A binder for this site has to satisfy a mixed surface, where a helix carries hydrophobic methionine, tryptophan and isoleucine side chains among many charged ones, beside loops that are mostly polar. The problem is to cover the greasy part without stranding or repelling the charges around it. The target is an SCP domain-containing protein from Pteriomorphia, and the binder is a nanobody (VHH) of 113 residues. All structures and binding effects described here are computed, and none is measured.

Target sequence: MVRSHNALRQCHGCSDLSQAEDLSKDAQMWADIIAEKGFLQYSELSGRGENIIFLDTNGLDPTGAEVTKMWYGQQKFHDFNNPRWRKDTMNFSQVVWRSTSEIGVGVAKIKGRDKMVVVAQYRPAGNGNMPGEFRKNVPPPHQ

Starting nanobody: QVQLQESGGGLVQAGGSLRLSCAASGNVTFGALAGWYRQAPGKEREFVAAITKDGKAYYADSVKGRFTISRDNAKNTVYLQMNSLKPEDTAVYYCASSLTNYWGQGTQVTVSS

Numbering is sequential along each chain and follows no antibody scheme. In the starting model, the nanobody's CDR1 lies against target Asp26, Met29 and Leu45, and CDR2 covers target Met29, Trp30, Ile33 and Lys37. CDR3 sits near target Glu21, Asp22 and Lys25. The framework also takes part: binder Tyr37 hydrogen-bonds to target Asp32, Phe47 rests on target Asp32 and Ile33, and Glu46 forms a salt bridge with target Lys111.

Edits always refer to the nanobody. Each design is built on and compared with the reference, meaning the best design so far, initially the starting sequence.

Checked in silico, G35S+Y59Q looks like a large downgrade. Position 35 in CDR1 only grazes target Met29, as glycine or serine, and position 59 in CDR2 has no lasting target contact either way. Binder Ala50, however, loses its packing on Met29. The added serine side chain may disturb its surroundings, but the contacts do not explain so large a drop, and neither edit is tested alone.

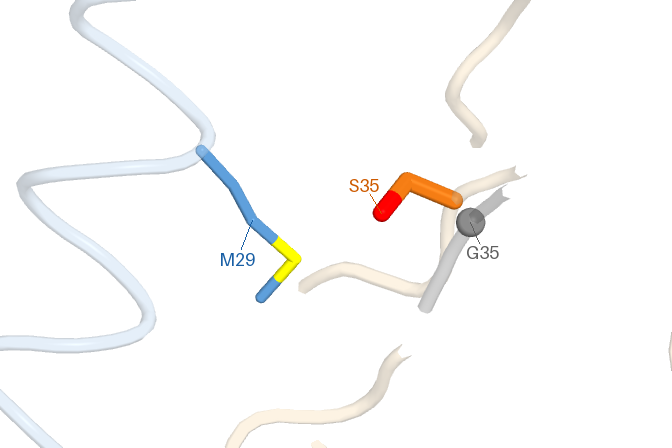
G35S beside target Met29, with the old side chain in gray, the new one in orange and target residues in blue. Each close-up shows one of several predicted models, with close polar atoms joined by dashes; only those that persist from model to model count as bonds in the text.

Adding L33K to the binder should make binding much weaker. Leu33 in CDR1 packs against target Asp26, Met29 and Leu45, whereas the lysine version cannot be placed reliably on the target. A nearby aspartate might seem to invite a positive charge, but the other two partners are hydrophobic. The likely cost is burying an ammonium group among side chains that cannot replace its water.

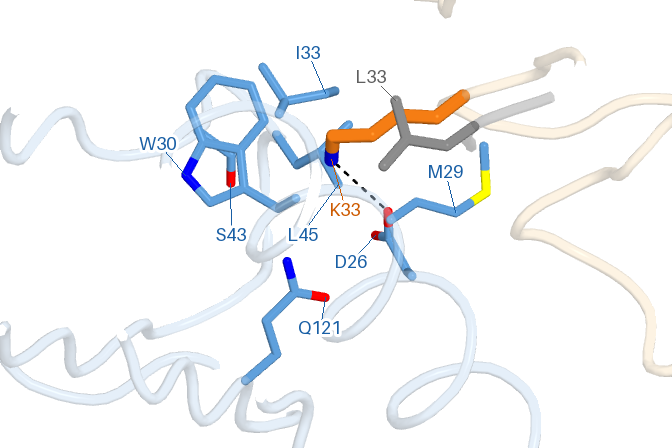
L33K among target residues including Asp26, Met29, Trp30, Ile33 and Leu45.

After S98N+L99N+N101D, all in CDR3, the predicted affinity is about the same. Asn98 keeps the serine's contact with target Asp22 and adds packing and a hydrogen bond to target Asp26. Asn99 loses the leucine's faint touch on Asp22, and Asp101 puts a negative charge close to target Glu21. The new bond and the repulsion may cancel, or each may matter little. The reference stays.

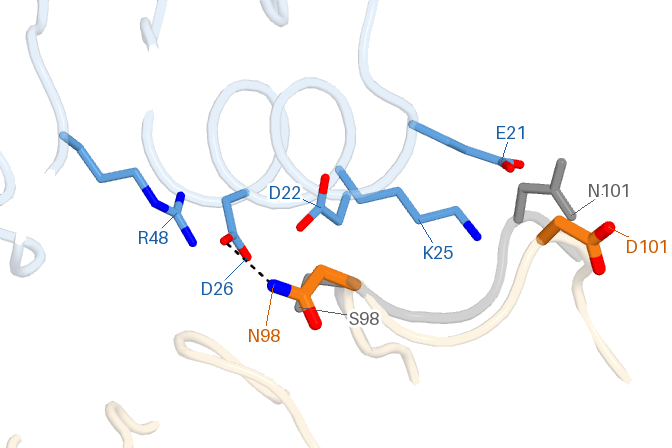
S98N and N101D with target Glu21, Asp22, Lys25, Asp26 and Arg48.

According to the prediction, Y58L+Y102F makes the binder much worse at holding the target. Tyr58 in CDR2 lies across target Trp30, Ile33 and Lys37, while Tyr102 in CDR3 only brushes target Lys25. With both replaced, no dependable binding arrangement emerges. The richer contacts of Tyr58 make it the stronger suspect, since leucine lacks the ring's broad face, although the pair does not separate the two effects.

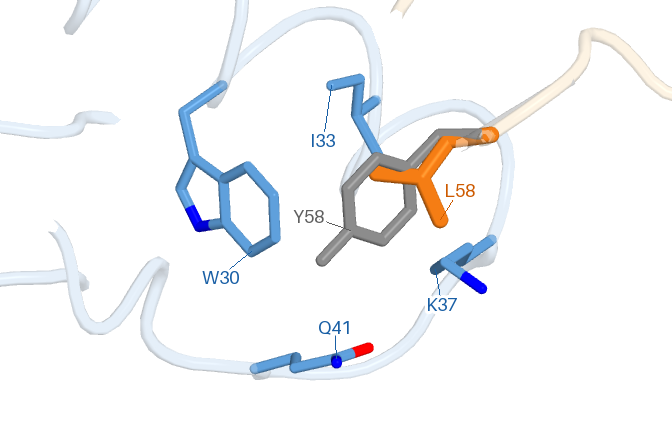
Y58L with target Trp30, Ile33, Lys37 and Gln41.

In silico, S97T+Y102N looks like a wash. Both CDR3 positions skim target Lys25 before and after, and the threonine adds only a glancing contact with target Met29. The reference is unchanged. Because binder Tyr102 can lose its whole ring here at no apparent cost, the case against Y58L in the previous design grows.

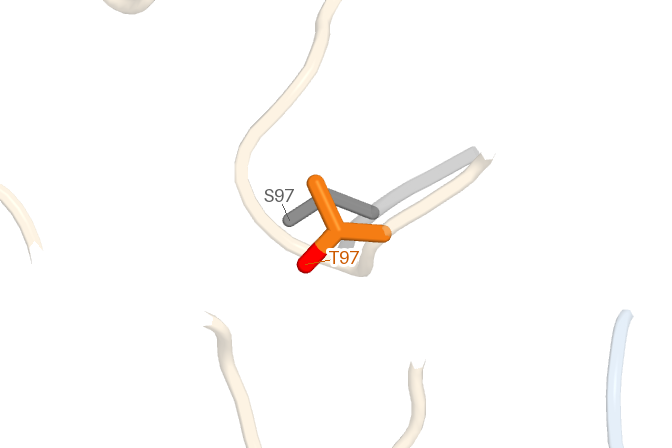
S97T, with no target residue close enough to be drawn.

Adding A32S+L33M+N101S should make binding tighter. In CDR1, Ala32 packs on target Leu45, whereas Ser32 uses its hydroxyl to hydrogen-bond with target Arg48. Met33 keeps the leucine's partners, target Asp26, Met29 and Leu45, with a more flexible chain that is still nonpolar. In CDR3, Ser101 stays at the fringe near target Lys25, and Ser98 loses its contact with target Asp22. The new hydrogen bond and a better fit at binder position 33 are both plausible causes, but neither is isolated. All three edits enter the reference.

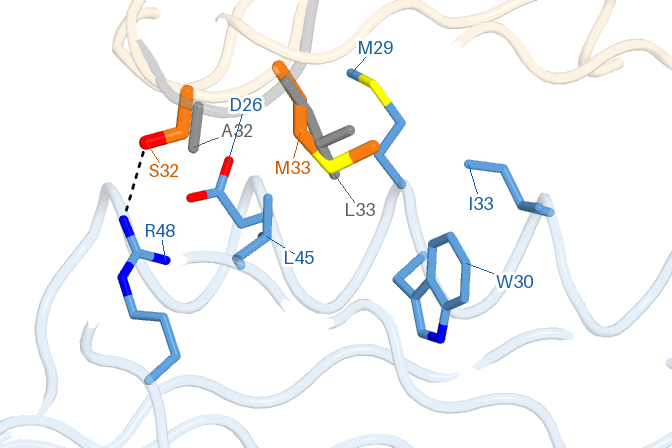
L33M and A32S with target Asp26, Met29, Trp30, Ile33, Leu45 and Arg48.

With K56R, the modelled affinity for the target is higher. Lys56 in CDR2 forms a salt bridge with target Glu44, while arginine hydrogen-bonds to the backbone of target Ser43 and Glu44. Binder Ser98 also regains its contact with target Asp22. The charge is unchanged, so the gain probably comes from geometry: a flat guanidinium group has several donors and can bridge neighbouring backbone carbonyls in a loop. Arg56 is carried forward.

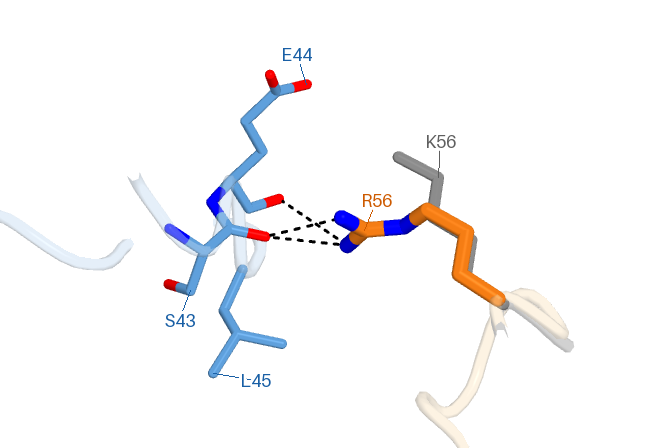
K56R beside target Ser43, Glu44 and Leu45.

The prediction for S32W+R56K+A96T is a binder far less able to hold the target. Trp32 packs on target Leu45 and Ser46 but gives up the serine's bond to target Arg48. The restored Lys56 loses the backbone bonds and finds no stable partner. Thr96 in CDR3 gains a hydrogen bond to target Lys25 and packing on target Met29, while binder Tyr37 and Ser98 lose contact with target Met29 and Asp22, respectively. Undoing K56R probably explains part of the drop, and the bulky indole may add to it. The reference is retained.

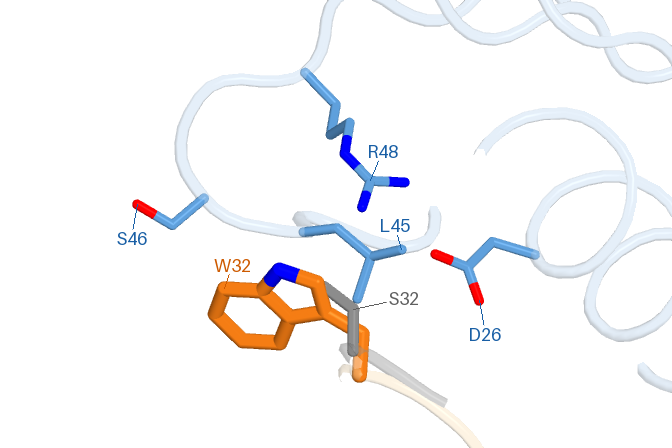
S32W with target Asp26, Leu45, Ser46 and Arg48.

Checked computationally, T100G looks neutral. Thr100 in CDR3 makes only marginal contact with target Lys25, and glycine forms a backbone hydrogen bond to it. Target Met29 gains binder Ala50 as a partner and loses Tyr37, and binder Ser98 slips off target Asp22. The threonine side chain seems to contribute little, but removing it brings no advantage, so it stays.

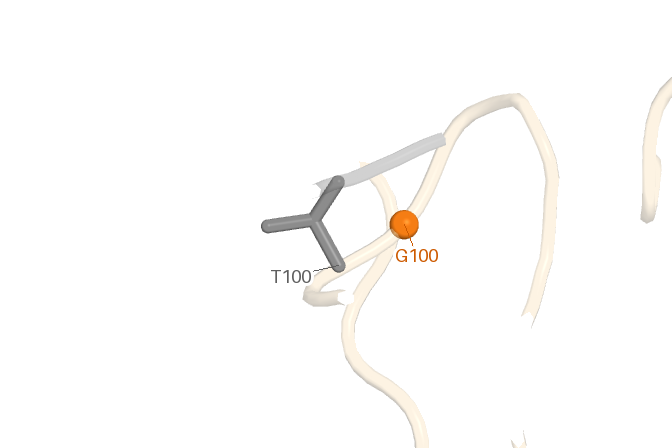
T100G, shown without target residues because none lies near enough.

Introducing M33H+R56E should weaken binding greatly. The reference has Met33 against target Asp26, Met29 and Leu45 and Arg56 bonded to the target loop, but the edited nanobody has no convincing placement. Histidine brings a rigid, polar ring to a largely hydrophobic spot. Glutamate cannot donate hydrogen bonds to backbone carbonyls and would face the like charge of target Glu44. Either edit could be responsible.

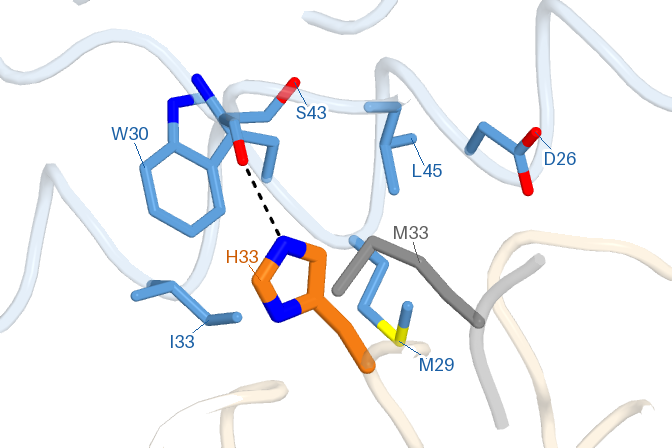
M33H with target Asp26, Met29, Trp30, Ile33, Ser43 and Leu45.

After T100W+S101Q, the computed affinity is much lower. Locally the CDR3 contacts look attractive: where the old residues barely reach the target, Trp100 makes a backbone hydrogen bond to target Lys25 and Gln101 bonds to target Glu21. Elsewhere, binder Ala50 again replaces Tyr37 on target Met29, and the salt bridge from binder Glu46 to target Lys111 disappears. The Met29 exchange also accompanies the neutral T100G, so the salt bridge is the more telling loss. Larger side chains at this edge may shift the whole nanobody. Neither edit is kept.

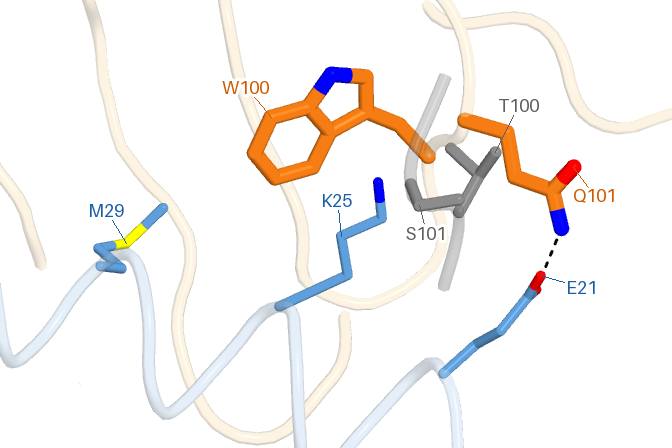
S101Q and T100W with target Glu21, Lys25 and Met29.

According to the model, Y58I leaves the binder much poorer at holding the target. Isoleucine keeps the contact with target Ile33 but loses those with target Trp30 and Lys37. Further away, binder Ser32 leaves target Leu45, Tyr37 leaves target Met29, and the Glu46 salt bridge to target Lys111 breaks. This single edit isolates position 58 and agrees with the leucine result. Hydrophobicity alone appears insufficient, and the reach of the tyrosine ring may help seat the rest of the interface.

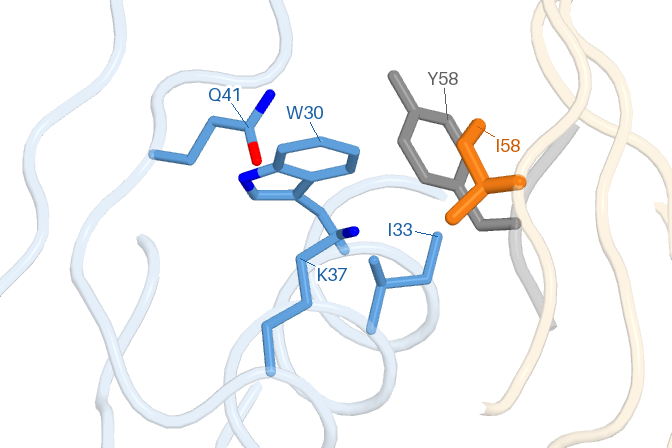
Y58I with target Trp30, Ile33, Lys37 and Gln41.

Assessed in silico, F30L+L99K looks like an upgrade. Binder position 30 in CDR1 has no persistent target contact as either residue. In CDR3, Leu99 has none either, but Lys99 forms a salt bridge with target Asp22. Binder Ala50 gains packing on target Met29, while Ser32, Tyr37 and Ser98 lose theirs on target Leu45, Met29 and Asp22, respectively. Charge pairing at this acidic edge is the natural explanation, though an indirect effect of F30L cannot be excluded. Both edits join the reference.

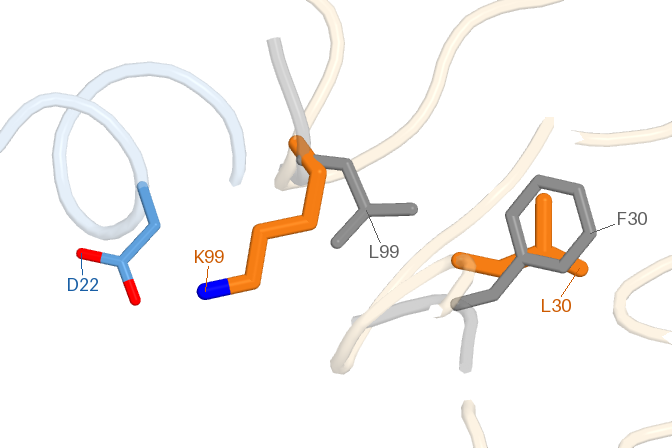
L99K and F30L, with target Asp22.

Adding A50G should leave binding about where it is. Ala50 in CDR2 packs on target Met29 and Ile33, and glycine retains only a light touch on Met29. Binder Ser32 meanwhile recovers its contact with target Leu45. The methyl group is either a minor contributor or offset by that adjustment, and the reference keeps alanine.

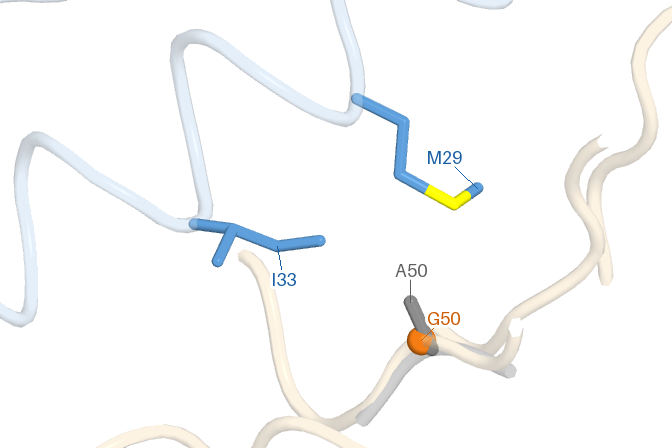
A50G with target Met29 and Ile33.

After R56V+T100D+S101E, the expected affinity is far lower. Valine cannot reproduce the arginine's bonds to the backbone of target Ser43 and Glu44. Asp100 preserves the backbone bond to target Lys25 that Thr100 makes in the current reference. Glu101 packs on Lys25 but trades the serine's hydrogen bond to target Glu21 for a like-charge approach. Removing a positive charge and adding two negative ones probably suits this acidic surface poorly, although the blame cannot be divided among the edits.

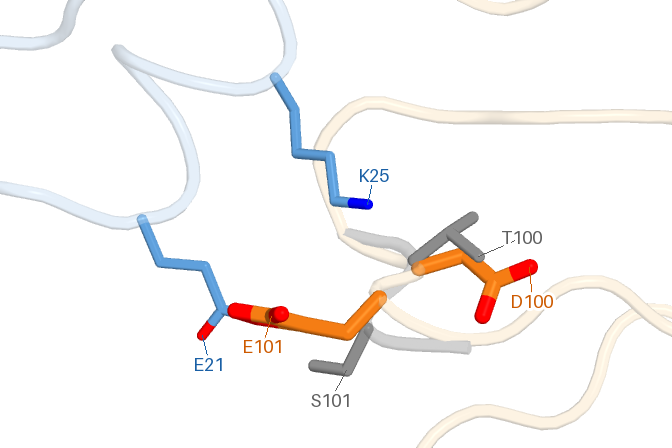
S101E and T100D with target Glu21 and Lys25.

The best design overall carries F30L+A32S+L33M+K56R+L99K+N101S. It is predicted to bind far better than the starting nanobody, with a confidently modelled interface.

Final nanobody: QVQLQESGGGLVQAGGSLRLSCAASGNVTLGSMAGWYRQAPGKEREFVAAITKDGRAYYADSVKGRFTISRDNAKNTVYLQMNSLKPEDTAVYYCASSKTSYWGQGTQVTVSS

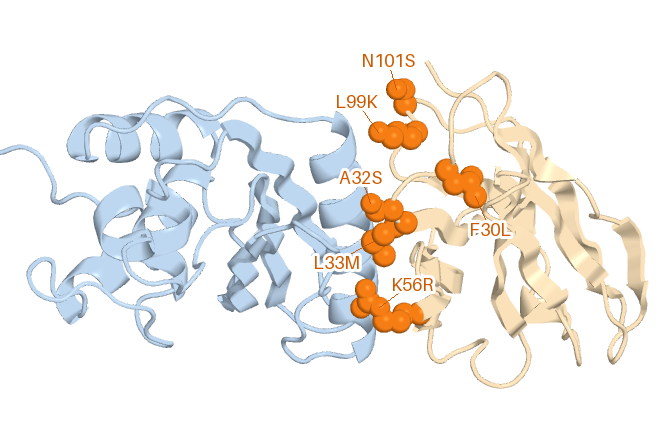
The whole final complex, with the target in pale blue, the binder in pale orange and side chains that differ from the start as orange spheres.

For this target, the predictions favor a nonpolar core with well-matched polar groups around it. The core consists of methionine or leucine at binder position 33, against target Met29 and Leu45, and tyrosine at 58, spanning target Trp30, Ile33 and Lys37. Binder Tyr37, Glu46 and Phe47 supply framework contacts, though they are never varied. Around the core, arginine at 56 has the clearest support, bonding to the backbone of target Ser43 and Glu44. Binder Ser32 toward target Arg48, Lys99 toward target Asp22 and Ser101 toward target Glu21 are also favored, but only as parts of combined edits. Binder positions 50, 97, 98 and 102 tolerate some change, and 100 accepts glycine.

The predictions argue against lysine at binder position 33 and aliphatic replacements at 58. Less directly, they also discourage histidine at 33, valine or glutamate at 56, tryptophan at 32 or 100, and added negative charge near target Glu21.